Side-chain changes in a minibinder against a Xanthomonas SDR family oxidoreductase

We started from a 94-residue minibinder set against an SDR family oxidoreductase from Xanthomonas, possibly just one domain of that protein. All structures and binding outcomes here are computed predictions, with no measurements behind them.

The target: DSTKAAVIGLSKAIATDYVAQGVRCNAICPGTIKTPSLGQRVQALGGNEQAVWKNFTDRQPMGRLGEAREIAQLVVYLASDESSFTTGQTHIIDGGWSN

The starting binder: RRRLRLRASERPDYISLEAELGDGVVRVVPTPAYGVIMVLPFDDRERARRLTADIARRLRRLLRALGARPDPATRAEALDILAAIREALREAAR

Predicted starting complex, target first:
């Protein structure tokens, strides 16, 4: 959506504007992540929970939702010196959904 | 071992985690749909603070202009992801 594209654009602009000062800036775009809050929303729908979960998992080519820890591990990598040559990039982590 | 210091900011239209890790300051702005990771130089704490504040203002202004105010459920999901990020940063600092 337009909000996502605008945030990605700002992230790239920040990376460019401040690269000479040693600043790196990257965007992460998660797919659907299984969180406690999502679980509560599914319960609140009042229907067949198994069917709702199947609909979410069927959207992902990997056949499952991501875990919050999987997003967090990418954050740690991008925050570390191990990614020192990476800036201004968009990092999609979505089980293959957006291919 | 790396030094780790964590600070979270929760506003109605903006959630962030700021971490001092190794040689840099990391600011994370998670949402269910996207996140922004910034690594800022740590050699001058005042300069790092100024850059972080300026960038945070730019992001908040953008989100407001787009009307991108998450509903409570979307915000709760972002906070769940932020909690995982906080824990992972603690583990990396050990």
């Amino acid at each position: 959506d337009s909000t996502k594209a605008a945030v990605i654009g700002l992230s790239k602009a920040i990376a460019t504007d401040y690269v000479a000062q040693g600043v790196r800036c990257n965007a992460i775009c998660p797919g659907t992540i299984k969180t406690p809050s999502l679980g509560q929303r599914v319960q609140a729908l009042g229907g067949n929970e198994q069917a709702v979960w199947k609909n979410f998992t069927d959207r992902q080519p990997m056949g499952r939702l991501g875990e919050a820890r999987e997003i967090a591990q990418l954050v740690v990598y991008l925050a570390s010196d191990e990614s020192s040559f990476t800036t201004g990039q968009t990092h999609i982590i979505d089980g293959g959904w957006s291919n | 071992r790396r030094r780790l210091r964590l600070r979270a900011s929760e506003r109605p239209d903006y959630i962030s985690l700021e971490a001092e890790l190794g040689d840099g300051v990391v600011r994370v702005v998670p949402t269910p749909a996207y996140g922004v990771i910034m690594v800022l130089p740590f050699d001058d704490r005042e300069r790092a603070r100024r850059l972080t504040a300026d960038i945070a203002r730019r992001l908040r202004r953008l989100l407001r202009a787009l009307g991108a105010r998450p509903d409570p459920a979307t915000r709760a999901e972002a906070l769940d992801i932020l909690a995982a990020i906080r824990e992972a940063l603690r583990e990396a600092a050990r």

The binder laid its fourth strand alongside a target strand, with G35, I37 and V39 hydrogen bonding, backbone to backbone, to target I28, N26 and R24. Its first helix covered the target helix running from T3 to Y18, largely through leucines and an isoleucine. Its second helix rested on target A68, I71, A72 and V75, and made polar contacts with target S37, R41 and R69. Each mutant was compared with the parent sequence, meaning the best design up to that point.

Mutant 1. The predicted interaction between the target and the L66R variant was essentially unaffected. In the binder's first helix, leucine had rested against target T3. Arginine kept that contact, reached target A6 and hydrogen bonded to target S2. Those bonds may have earned little because water competes for exposed polar groups. We kept the parent sequence.

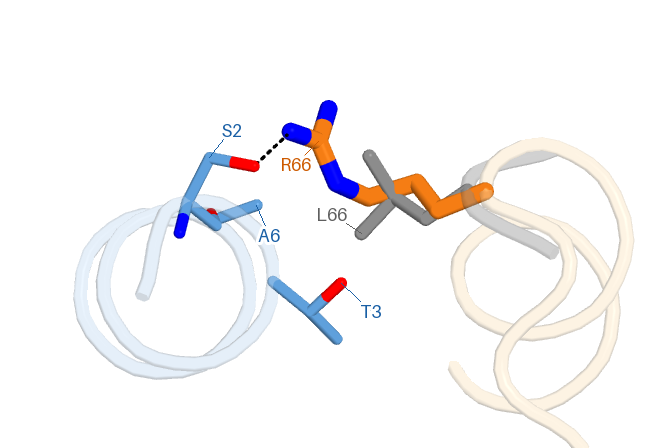
L66R beside target S2, T3 and A6, with the old side chain in gray, the new one in orange and target residues in blue. These views use one predicted model apiece and draw its polar contacts as dashes; some don't hold up in repeat predictions, and the text doesn't count them.

Mutant 2. Next came Y34L, and predicted affinity was maintained. This binder loop residue had touched target T3, K4 and V7. Leucine held on to K4 and V7 and traded T3 for C29, so the aromatic ring seemed dispensable. The change was set aside.

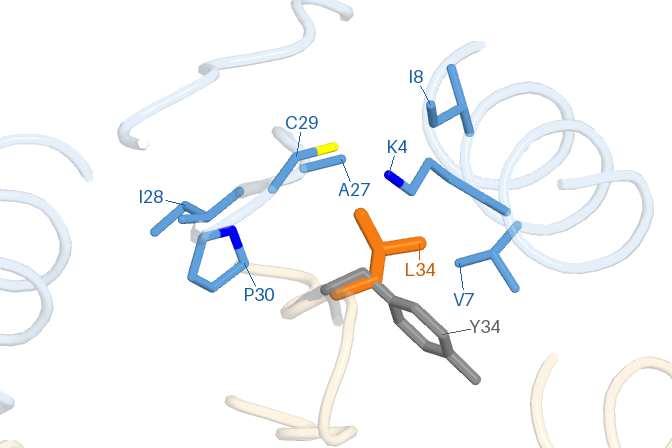
Y34L with target K4, V7, C29 and their neighbours.

Mutant 3. When L62P and A76T were applied together, predicted binding went down. Binder L62 had covered target A6, V7 and L10, whereas proline reached only L10. In the second helix, threonine touched target S37 but lacked alanine's backbone hydrogen bond to it. The pairing of binder G35 with target I28 also disappeared. Proline was the likelier culprit, since it disrupts helices and covered less hydrophobic surface, but neither change was tested alone. We dropped both.

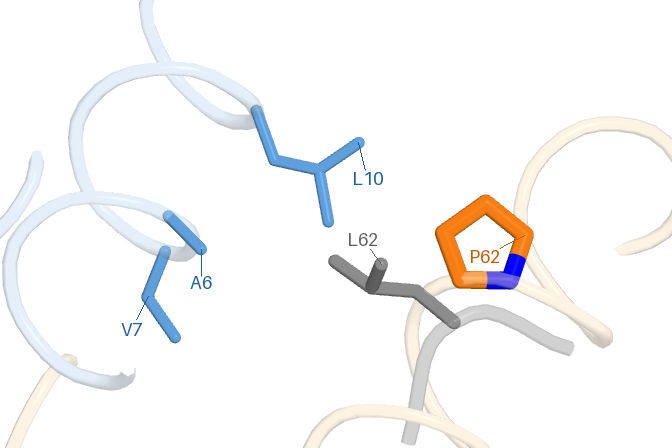
L62P facing target A6, V7 and L10.

Mutant 4. With A76I introduced, the binder's computed affinity held steady. Isoleucine replaced the backbone hydrogen bond to target S37 with simple packing, much as threonine had. That strengthened the suspicion against proline in the previous mutant. The parent sequence stayed.

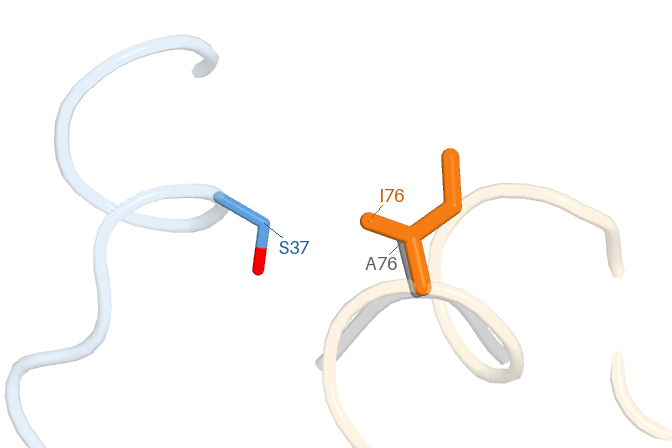
A76I next to target S37.

Mutant 5. Upon I37L and I55V, the complex was predicted to form about as readily. On the binder's strand, leucine preserved the backbone pairing with target N26 and the packing against V75 and L78, but let go of I28. In the first helix, the shorter valine retained target I14 and lost Y18. These conservative hydrophobic swaps appeared tolerable, though neither was adopted.

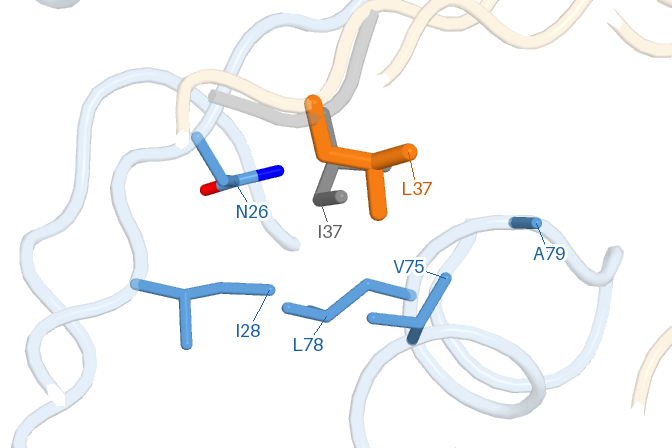
I37L among target N26, I28, V75, L78 and A79.

Mutant 6. For predicted binding, A48S with P72A was neutral. These positions, in the binder's first and second helices, had no lasting contact with the target before or after. Hydrogen bonds from binder G35 to target I28 and binder R47 to target Q21 vanished without evident cost. We left the parent sequence alone.

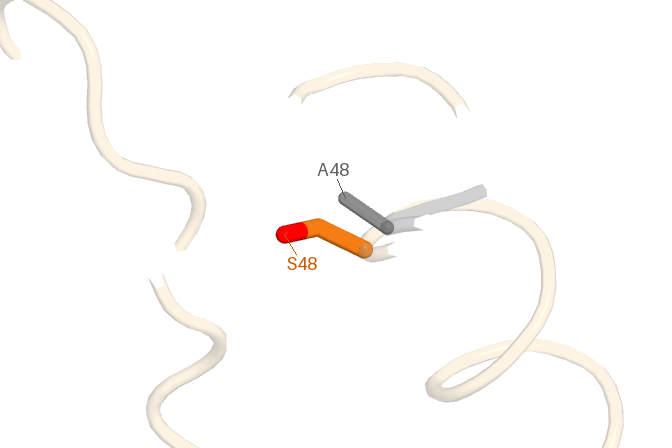
A48S, with no target residue near enough to be drawn.

Mutant 7. The modelled interaction with the A73G variant was much the same. Losing this methyl group from the binder's second helix left only a glancing contact with target R41. Binder E77 now packed against that arginine, perhaps compensating. Glycine was not retained.

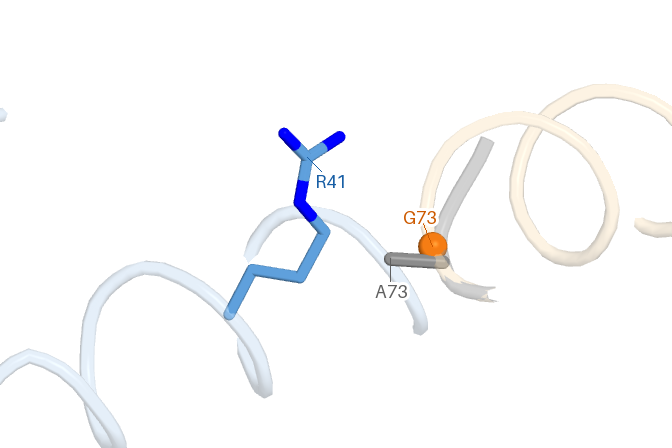
A73G near target R41.

Mutant 8. We then came to M38Q with A68Y, and predicted affinity improved. On the binder's strand, glutamine lay against target C25 just as methionine had. The loop tyrosine only grazed target T3, which alanine had packed against. Elsewhere, binder L66 gained target A6, and the backbone hydrogen bond to target S37 passed from binder A76 to E77. These contacts did not clearly explain the gain, and neither change could be credited alone. Both entered the parent sequence.

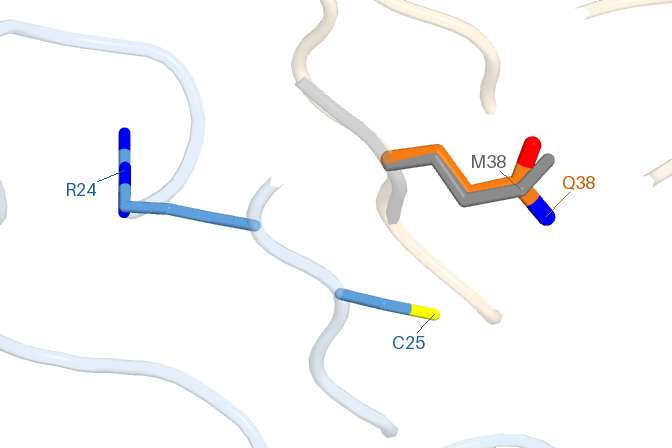
M38Q beside target R24 and C25.

Mutant 9. When G24T and D43P were applied, computed binding went up. Threonine, in the binder's third strand, just brushed target A79, while loop position 43 made no steady contact as either residue. Binder Y34 picked up target I28. Threonine favors strands and proline stiffens loops, so the pair may have steadied the binder's own shape, though that was only an inference. We carried both forward.

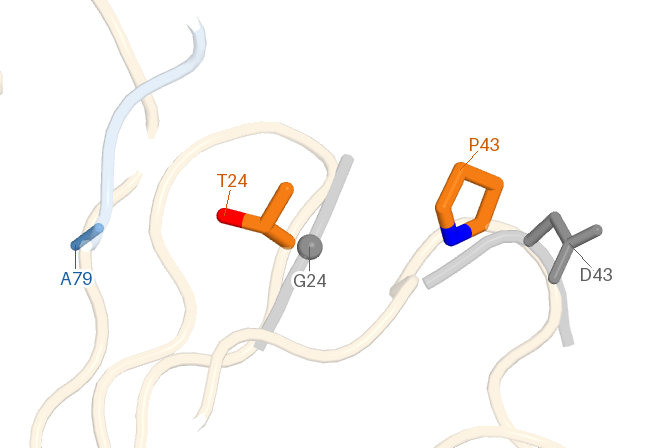
G24T and D43P, with target A79.

Mutant 10. With V36T introduced, predicted affinity stayed level. Valine, on the binder's fourth strand, had only skimmed the target, whereas threonine settled against target K4 and V7. The pose shifted too: binder I37 paired with target I28, and binder Y34 left target I8, I28 and C29 for T3. Gains and losses seemed to balance, and the parent sequence stood.

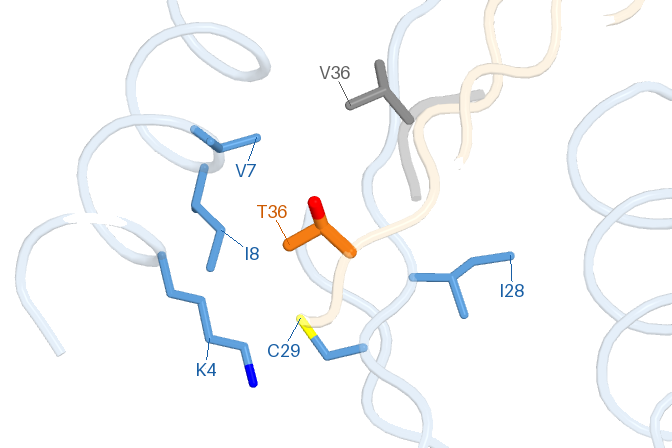
V36T near target K4, V7, I8, I28 and C29, with the old binder superimposed on the new pose.

Mutant 11. Upon P41T, the complex was predicted to form more readily. Proline, further along the same binder strand, had hardly met target Q21, G22 and V23. Threonine paired its backbone with target R24, packed against R24 and A79, and hydrogen bonded to the backbone of L78. Proline has no backbone NH to donate, so replacing it plausibly let the strand pairing extend. Relative to the starting design, the register had slid by two residues, with binder I37 now opposite target I28 and binder V39 opposite target N26. This became the parent sequence.

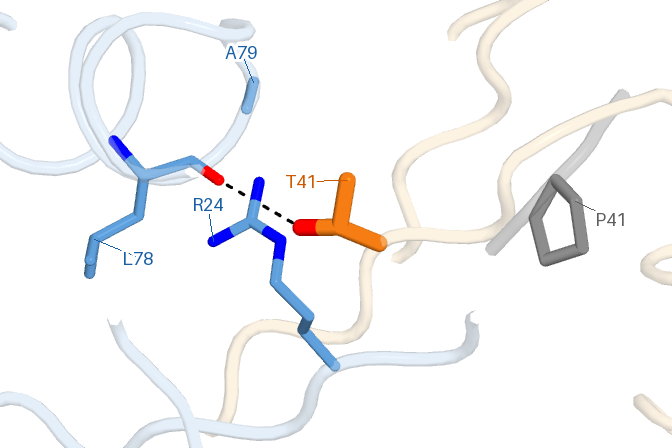
P41T with target R24, L78 and A79, the old binder overlaid on the new pose.

Mutant 12. For predicted binding, D54E with I85K was severely detrimental. In the binder's first helix, the longer glutamate turned a faint contact with target Y18 into packing and a hydrogen bond. In the second, lysine lay against target I71, A72 and V75, where isoleucine had covered A72 and V75. Binder V26, Y34 and V39 also lost their respective contacts with target A79, T3 and I28. Burying a charge against nonpolar side chains was the probable cost, although the changes were not separated. Both were discarded.

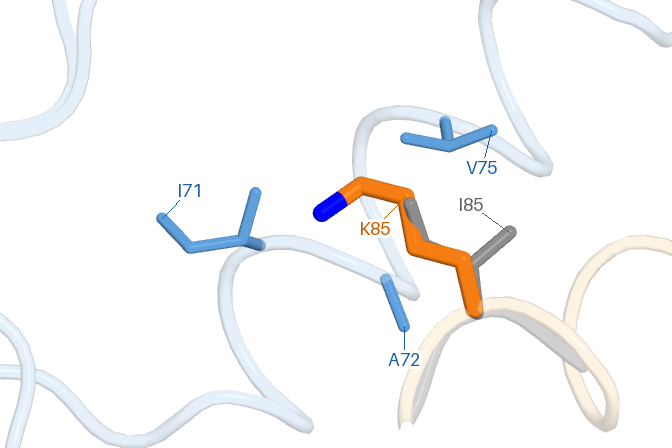
I85K against target I71, A72 and V75.

Mutant 13. The predicted interaction with the R58F and A92I variant was about unchanged. In the binder's first helix, phenylalanine gave up arginine's salt bridge to target D17, kept L10 and added Y18. In the second, isoleucine made firmer contact with target V76, while binder L89 lost its own. The pair apparently just exchanged contacts, and we kept neither.

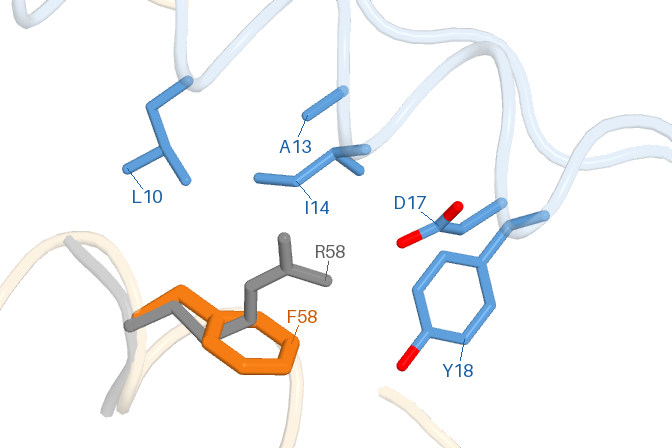
R58F alongside target L10, A13, I14, D17 and Y18.

Mutant 14. Next was I55V on its own, and expected affinity was maintained. This time valine touched both target I14 and Y18, as isoleucine did, and binder D54 gained a hydrogen bond to Y18. A slightly smaller hydrophobic residue seemed sufficient here, but the parent sequence kept isoleucine.

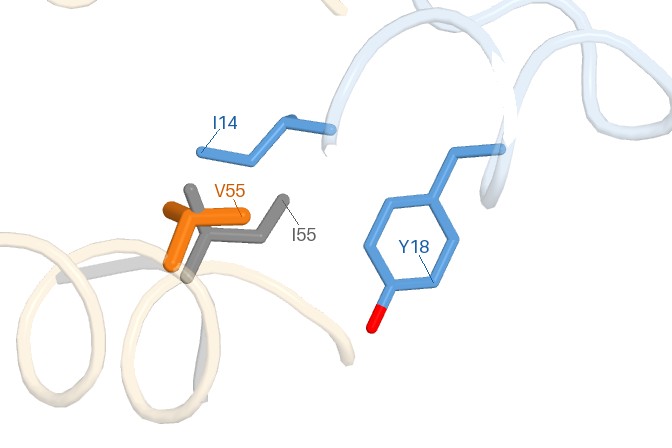
I55V facing target I14 and Y18.

Mutant 15. When T41R and I55R were applied, predicted binding fell sharply. The binder's new R41 kept the backbone pairing with target R24 and formed a salt bridge to target D81, but it brought a positive charge close to R24 and lost threonine's bond to target L78. Binder R55 put another charge against target I14 and Y18, where isoleucine and valine had both served. Repulsion, charge burial or both could have been responsible. We dropped the pair.

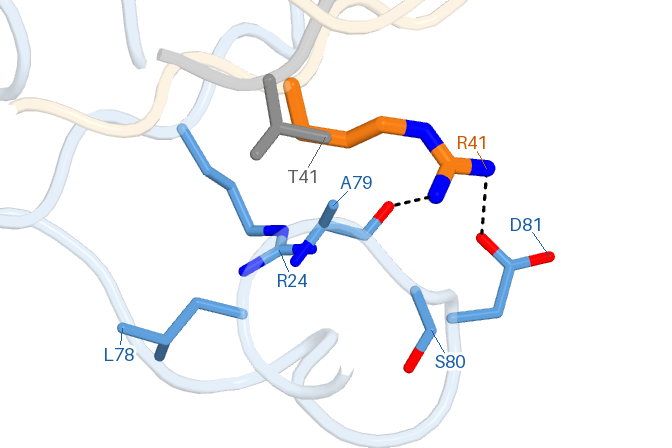
T41R among target R24, L78, A79, S80 and D81.

Mutant 16. With G35L introduced, computed affinity fell. Glycine, on the binder's fourth strand, had sat lightly against target K4, I28, C29 and P30. Leucine packed against P30, but binder V26, Y34 and V39 lost the same contacts as in mutant 12. The added bulk probably nudged the binder's sheet out of place, and glycine stayed.

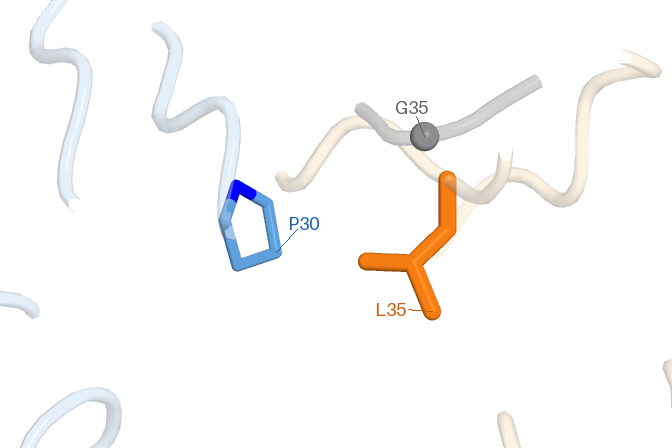
G35L next to target P30.

Mutant 17. Upon L40I and A88Q, the complex was predicted to form about as readily. On the binder's strand, isoleucine touched target C25 as leucine had. In the second helix, glutamine kept alanine's contact with target A72 and reached R69 and Q73, with no evident net benefit. Neither was kept.

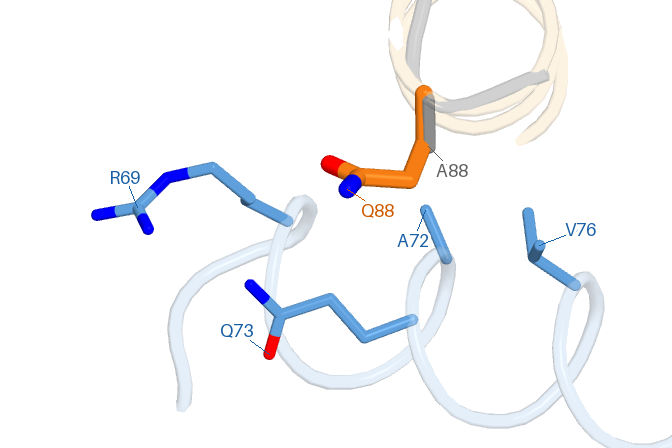
A88Q near target R69, A72, Q73 and V76.

The best design overall was mutant 11, carrying G24T, M38Q, P41T, D43P and A68Y. It was predicted to bind far better than the starting design, and its interface was modelled with confidence. In that model, binder Q38 also hydrogen bonded to target S11, and binder P43 rested against target G22 and V23.

Its sequence: RRRLRLRASERPDYISLEAELGDTVVRVVPTPAYGVIQVLTFPDRERARRLTADIARRLRRLLRALGYRPDPATRAEALDILAAIREALREAAR

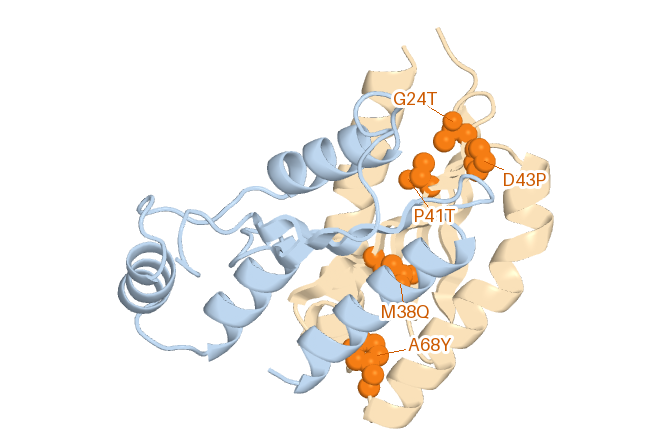
The whole final complex, with the target in pale blue, the binder in pale orange and side chains that differ from the start as orange spheres.

For this target, the predictions favored a binder strand whose positions 37, 39 and 41 paired with the backbone of target I28, N26 and R24. That strand did best with threonine rather than proline at 41, and with glycine rather than a bulky leucine at 35. Threonine at 24 with proline at 43, and glutamine at 38 with tyrosine at 68, were favored as pairs.

Around the strand, the predictions favored hydrophobic side chains: binder L51, I55, L59 and L62 over target A6, V7, L10, I14 and Y18, and binder I85 and L89 over target A72, V75 and V76. Binder R58, E77 and D80 supplied polar partners for target D17, R41 and S37, though the D17 salt bridge appeared replaceable. Extra contacts from positions 66, 88 and 92 brought no predicted gain. The things to avoid, each inferred from a double mutant, were proline within the first helix, charges at 55 or 85, and a positive side chain beside target R24.